# Mutating a minibinder against an acyl carrier protein

Target, an acyl carrier protein from Bauldia: MDTLGRVQKIIAEQLERPSDDVRPETRLENLGDSLDLIEVVYALEVEFKVDVPLNSKAPGESLDTVQDVARIIDRLVAEREAA

Starting binder, 92 residues: SNRAREKLKKLKFISIKLIDEFDELKEESDEDDKEIIEILIEVLSDIIDKIEEVLENGDGSDDELEEVIEEVRAILRVIVEIFIILIARNNN

This is the structural model for those sequences.
């Protein structure tokens, strides 16, 4: 399962949403409040073994959708492996 | 009981993460915002202490633990909204 698929699964499980609700284009604001999304961040840190700063958007990155989260996770994993 | 205790452990870790994020934000903040951040860090520390006390005592029913969980979540929602506001002010 690729990063996007793993992120989708974790979001659906954490927020107790049907898998069909959590698509790559689904907007994060439609899935939960800010605390709900921080709980998702914690679950993603455990899954991917990365630290996810709460202001984790790099210049030029979007943070609107589930796919955007997966891109940020890919970057953080790549940074961990290069260190 | 295990489920409620796991929720409390998660809320404790989130509170710790928020303290770390506020510490970093404080370094970039003006004096008025630093004062607000210091108050919020104290509240988060009190939440952590409360969670540790509840987990250590071990006697609560699932209903009592869920009540603490919901009270902590309500406080954390407010703190997170303030964090977002302060981030927006520092980016402007």
């Amino acid at each position: 399962m690729d990063t996007l698929g793993r992120v989708q699964k974790i979001i659906a499980e954490q927020l107790e949403r049907p898998s069909d609700d959590v698509r790559p284009e689904t907007r994060l604001e439609n899935l939960g409040d800010s605390l709900d999304l921080i709980e998702v961040v914690y679950a993603l840190e455990v899954e991917f073994k990365v630290d996810v700063p709460l202001n984790s958007k790099a210049p030029g990155e979007s943070l609107d959708t589930v796919q955007d989260v997966a891109r940020i996770i890919d970057r953080l994993v790549a940074e961990r492996e290069a260190a | 009981s295990n489920r409620a205790r796991e929720k409390l452990k998660k809320l404790k870790f989130i509170s710790i993460k928020l303290i770390d994020e506020f510490d970093e934000l404080k370094e970039e903040s003006d004096e008025d915002d630093k004062e607000i951040i210091e108050i919020l860090i104290e509240v988060l520390s009190d939440i952590i202490d409360k969670i540790e006390e509840v987990l250590e005592n071990g006697d609560g029913s699932d209903d009592e633990l869920e009540e603490v969980i919901e009270e902590v979540r309500a406080i954390l929602r407010v703190i997170v909204e303030i964090f977002i506001i302060l981030i927006a002010r520092n980016n402007n």

The site includes a helical stretch of the target from S34 to E45, where L35, I38 and Y42 lie among acidic residues, and a loop from D51 to K57. The binder faces it with helices 1 and 3.

The structures and all effects on binding are a model's educated guesses, and none has been measured. Each trial is compared with the parent, the best design up to that point.

## Helix 3 and its surroundings

Trial 1. Is binding increased, decreased or unchanged by E67K?

Prediction: Essentially unchanged. Position 67, on binder helix 3, makes no lasting contact with the target as glutamate or lysine. A positive charge might suit an acidic target, but this one seems too remote to matter. The starting design remains the parent.

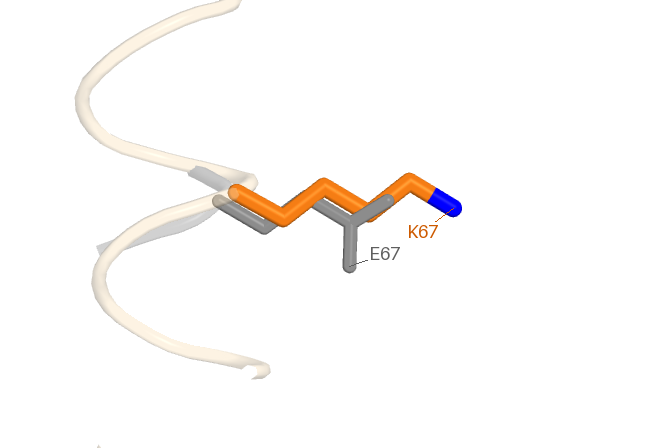
E67K, with no target residue near enough to draw; close-ups show old side chains in gray, new ones in orange and target residues in blue. Each close-up shows one of several predicted models, with close polar atoms joined by dashes; the text counts only contacts that most of the models share.

Trial 2. Does R77Q improve recognition of the target?

Prediction: No, recognition worsens. R77, on binder helix 3, forms a salt bridge with target D33 and packs against L35. Glutamine keeps the packing but offers D33 only a neutral hydrogen bond. The charged pairing probably matters, even though binder R73 now bridges to D33 instead. R77 stays.

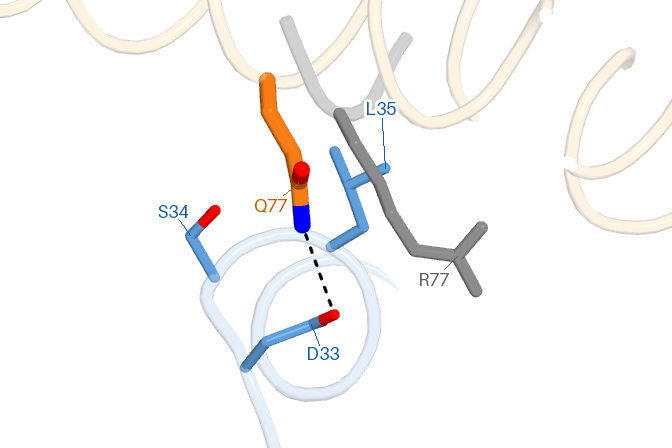
R77Q with target D33, S34 and L35.

Trial 3. What is the expected outcome of I84F together with I87V?

Prediction: Probably improved binding. On binder helix 3, I84 only grazes target S34, whereas the larger phenylalanine reaches target L54. Position 87 rests against target N55 before and after. The new hydrophobic contact is a plausible source of the gain, though neither mutation is tried alone. Both enter the parent.

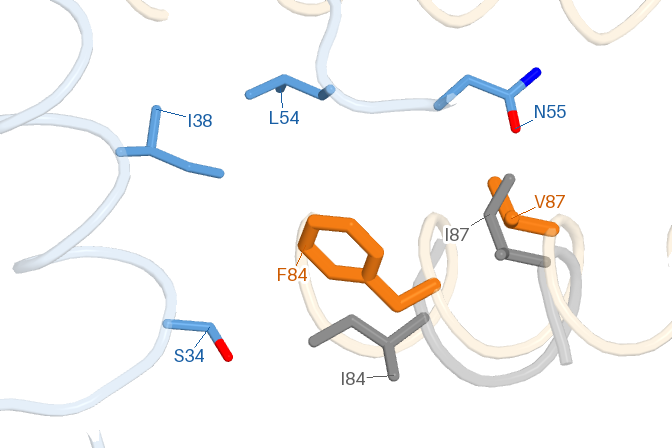
I84F and I87V with target S34, I38, L54 and N55.

## The faces of helices 1 and 3

Trial 4. Is the binder worse than the parent after F13Y and F83T?

Prediction: Yes, it binds far worse. Position 13 on binder helix 1 still meets target Y42, and position 83 on helix 3 still meets L54, but threonine offers that leucine much less nonpolar surface. Binder K17 also loses its hold on target L54 and the V52 backbone. Either mutation could be responsible, and neither is kept.

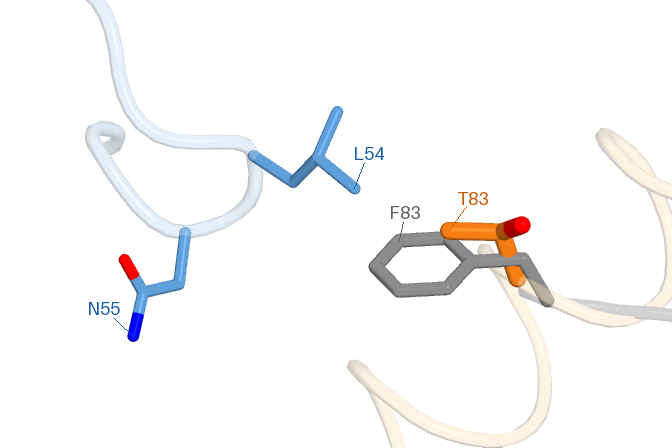
F83T with target L54 and N55.

Trial 5. How should the effect of I14K with R77L be classified: increased, decreased or unchanged binding?

Prediction: Greatly decreased. In the parent, I14 on binder helix 1 packs against target E39 and Y42, while R77 pairs with D33. The mutant cannot be placed reliably on the target, so its contacts are unknown. Putting a charge at a packing position and removing a salt bridge could each do harm. The pair is dropped.

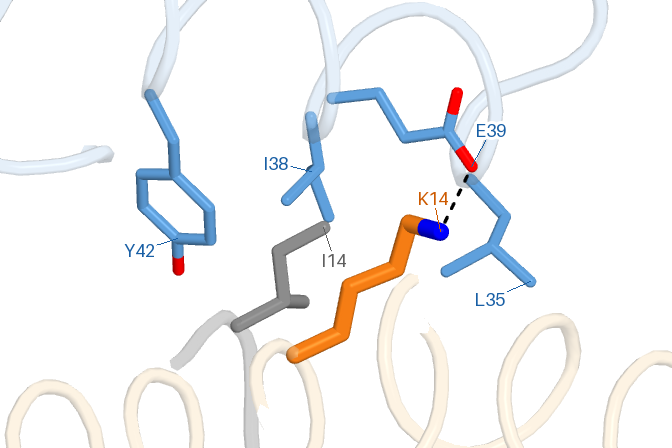
I14K with target L35, I38, E39 and Y42.

Trial 6. Does I14D confer better recognition?

Prediction: No, recognition declines. Aspartate gives up isoleucine's contact with target Y42 and sets a negative charge beside target E39. Nearby, binder K17 loses its links to target D51 and the V52 backbone. Repulsion and poorer packing probably both contribute, and I14 stays.

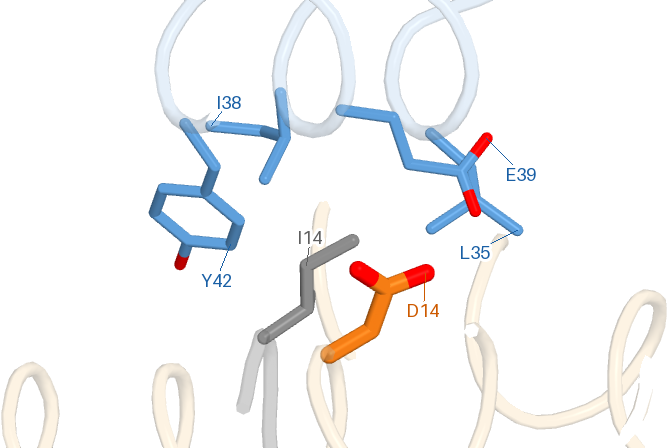
I14D with target L35, I38, E39 and Y42.

Trial 7. What outcome is expected from L25Q?

Prediction: Probably diminished binding. Leucine and glutamine at this position on binder helix 1 both merely brush target N55. Binder E21 slips off target P53, but the contacts otherwise explain little. The parent keeps L25.

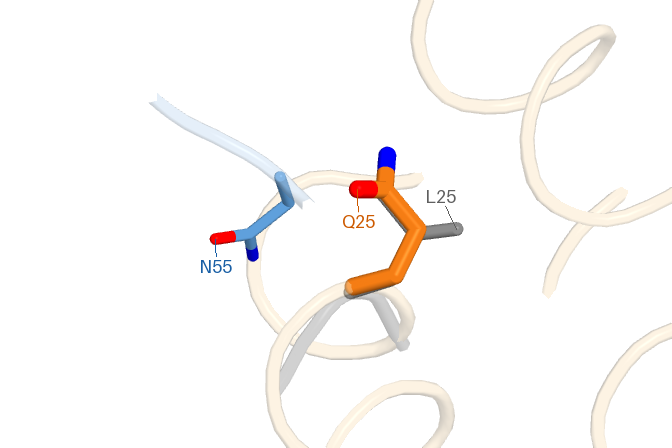
L25Q with target N55.

Trial 8. Does V80F leave the binder worse than the parent?

Prediction: Yes, it binds much worse. V80, on binder helix 3, lies against target S34 and I38. Phenylalanine keeps those contacts and reaches L54 as well, so the contacts alone do not explain the loss. The ring may be too bulky for the two proteins to settle together. It is not kept.

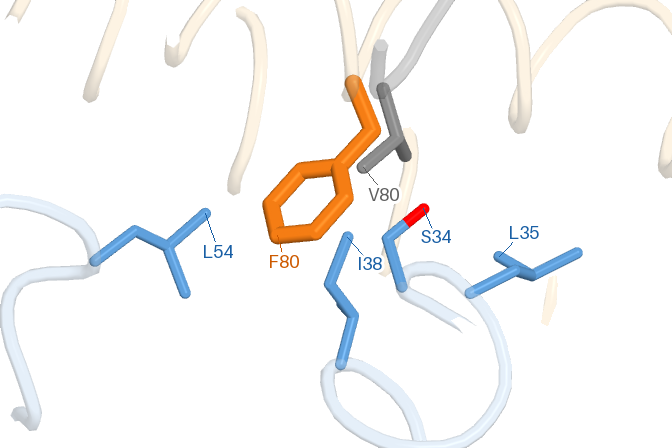
V80F with target S34, L35, I38 and L54.

## Around the target's loop and Y42

Trial 9. Does K17A increase binding, decrease it or leave it unchanged?

Prediction: Binding decreases. K17, on binder helix 1, forms salt bridges with target E45 and D51, donates a hydrogen bond to the V52 backbone and packs against L54. Alanine is short and uncharged, and touches only target Y42. Losing that link across the target's helix and loop is the likely cost. K17 stays.

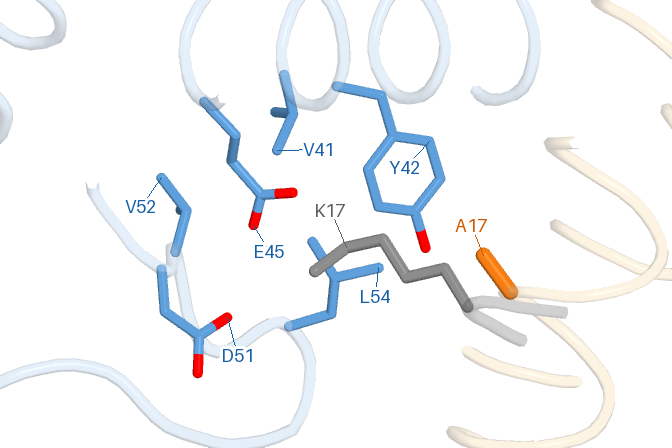
K17A with target V41, Y42, E45, D51, V52 and L54.

Trial 10. Do F83M and V87F together improve recognition?

Prediction: No, recognition is about the same. On binder helix 3, M83 only skims target L54, which F83 packs against, while F87 adds L54 to the existing N55 contact. One ring may be standing in for the other. Binder K17 loses its bonds to target D51 and V52, so these may be dispensable when other contacts compensate. The parent is unchanged.

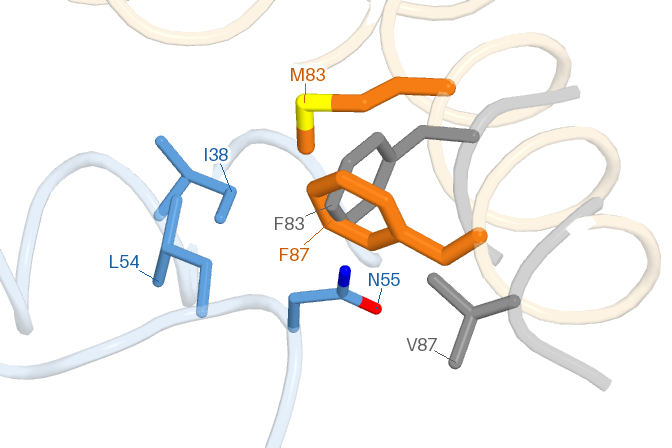
F83M and V87F with target I38, L54 and N55.

Trial 11. What is the expected binding outcome of F13H?

Prediction: Probably stronger binding. Histidine on binder helix 1 packs against target Y42 just as phenylalanine does. A smaller, more polar ring may suit this spot, but no change in contacts accounts for the gain. H13 joins the parent.

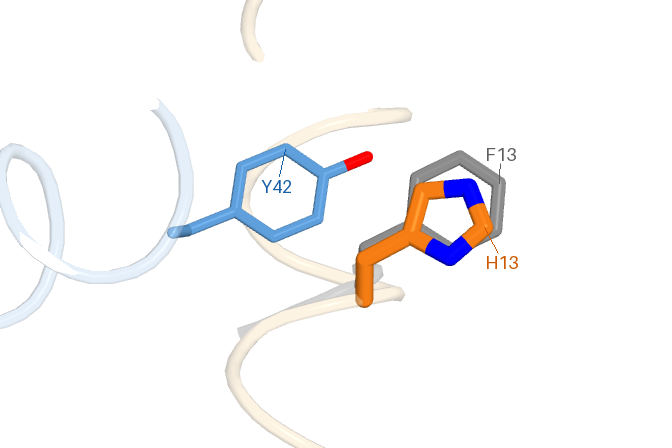
F13H with target Y42.

Trial 12. Is the binder worse than the parent with K17M?

Prediction: Yes, it binds worse. Methionine has much of lysine's length but no charged amine. It loses the bonds to target E45, D51 and V52 and makes only glancing contact with I38, E45 and L54. Together with K17A, this suggests that length alone is not enough here. The mutation is discarded.

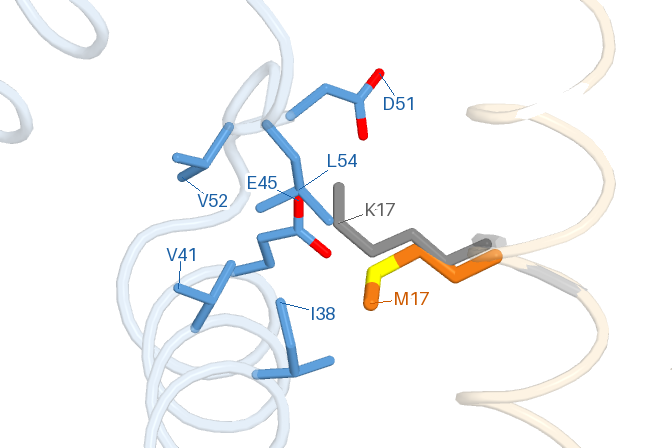
K17M with target I38, V41, E45, D51, V52 and L54.

## Around target L35, I38 and L54

Trial 13. Is binding increased, decreased or unchanged by V80A?

Prediction: Greatly increased. Valine touches target S34 and I38, whereas alanine sits against S34 and L35. Elsewhere, binder L18 now reaches target I38, binder K10 meets E39 and binder E28 forms a salt bridge with K57, although binder R73 lets go of D36. A small side chain probably lets the binder seat more closely, which also fits the result for V80F. A80 is carried forward.

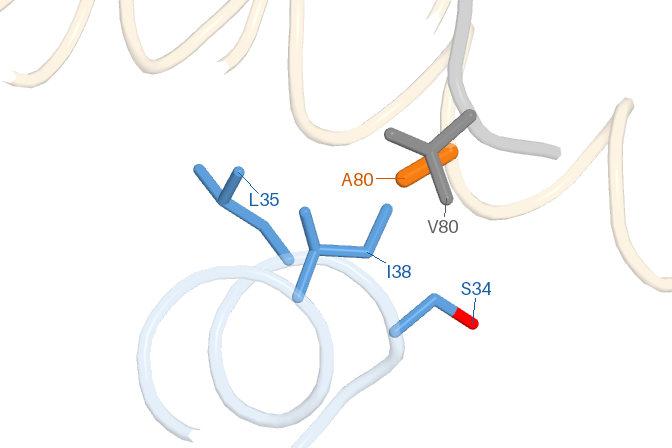
V80A with target S34, L35 and I38.

Trial 14. Does E21Y give better recognition of the target?

Prediction: No, recognition worsens. E21, on binder helix 1, packs against target P53 and L54 and hydrogen-bonds to the L54 backbone. Tyrosine instead lies against I38 and L54 and bonds to E45 and the V52 backbone. Binder K10 meanwhile leaves target E39 and Y42, suggesting that the ring displaces the helix. E21 stays.

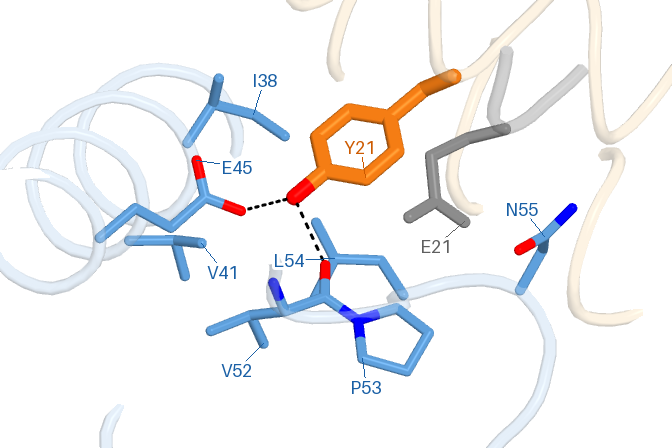
E21Y with target I38, V41, E45, V52, P53, L54 and N55.

Trial 15. What is K17Y expected to do to binding?

Prediction: Probably diminish it sharply. Tyrosine packs against target I38, Y42, E45 and L54 and hydrogen-bonds to E45, but cannot supply lysine's salt bridges. Binder E21 ends up near the like-charged target E45, and binder K10 and I14 lose packing. Bulk seems to compound the missing charge, and the parent retains K17.

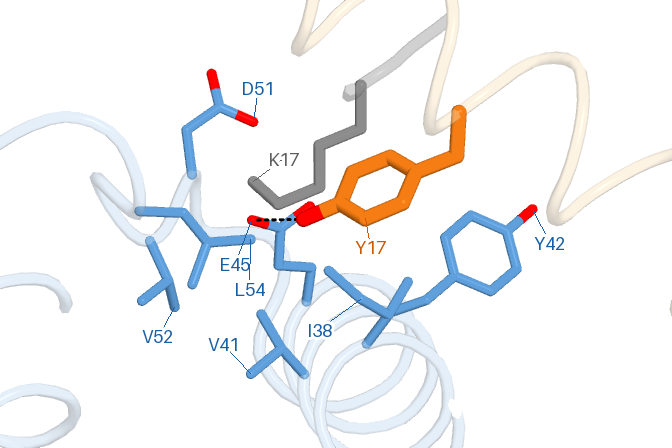
K17Y with target I38, V41, Y42, E45, D51, V52 and L54.

Trial 16. Is the binder worse than the parent after R73Q and F83K?

Prediction: Yes, it binds far worse. On binder helix 3, Q73 still touches target L35 but lacks arginine's salt bridge with E39. K83 trades packing against target L54 for a hydrogen bond to N55, and binder F84 loses L54 too. The lost charge pairing and the uncovered leucine are both plausible causes, and this trial cannot separate them. Both mutations are dropped.

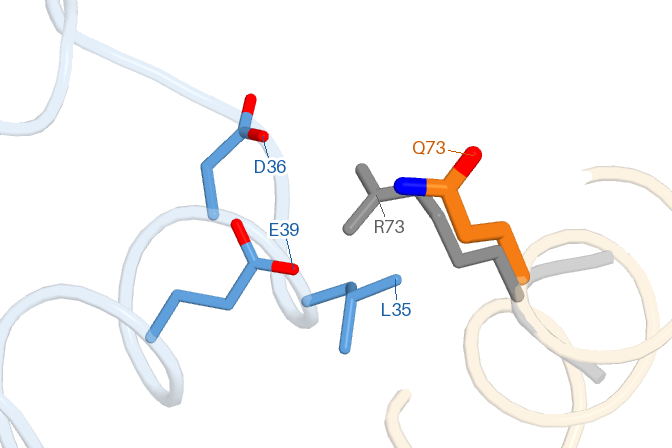
R73Q with target L35, D36 and E39.

Trial 17. Does L18F increase, decrease or preserve binding?

Prediction: It decreases binding greatly. L18, on binder helix 1, packs against target I38. Phenylalanine adds L54, but binder F84 loses target L37 and binder K10 loses E39. The larger ring probably crowds an already filled space. L18 stays.

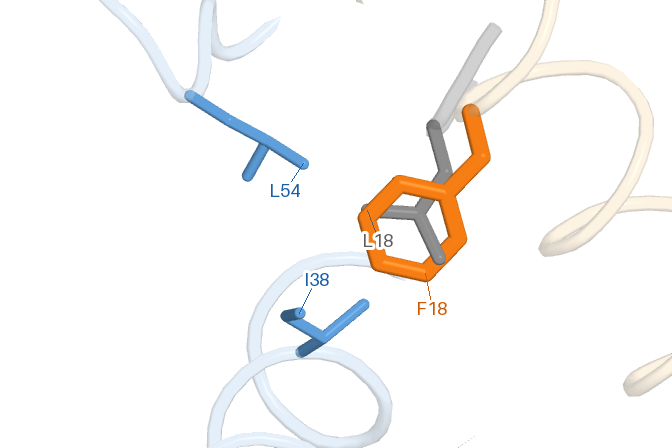
L18F with target I38 and L54.

## The whole interface

The best design is the parent from trial 13, carrying F13H, V80A, I84F and I87V. It is predicted to bind far better than the starting design, and its interface is modelled with confidence.

Final binder: SNRAREKLKKLKHISIKLIDEFDELKEESDEDDKEIIEILIEVLSDIIDKIEEVLENGDGSDDELEEVIEEVRAILRVIAEIFFILVARNNN

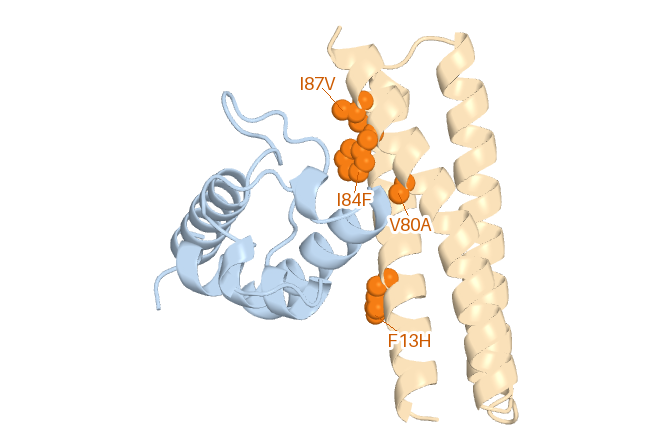
The final complex, with the target in pale blue, the binder in pale orange and the side chains that differ from the start as orange spheres.

The predictions favor a closely fitted hydrophobic center over target L35, I38 and L54. Binder I14, L18, L76, F83 and F84 supply the nonpolar surface, and position 80 does best as a small alanine. Histidine is preferred to phenylalanine at binder position 13, against target Y42.

Around that center, they favor positive side chains facing the target's acids: binder K17 at E45 and D51, R77 at D33 and, less certainly, R73 at E39. Along the target's loop, binder E21 holds the L54 backbone and E28 pairs with K57, while L25 is preferred to glutamine for unclear reasons.

The changes to avoid are large rings at binder positions 17, 18, 21 and 80, an acid at 14, loss of the charge at 17 or 77, and possibly polar residues at 83. On this target, a bigger side chain that touches more residues is often predicted to bind less well.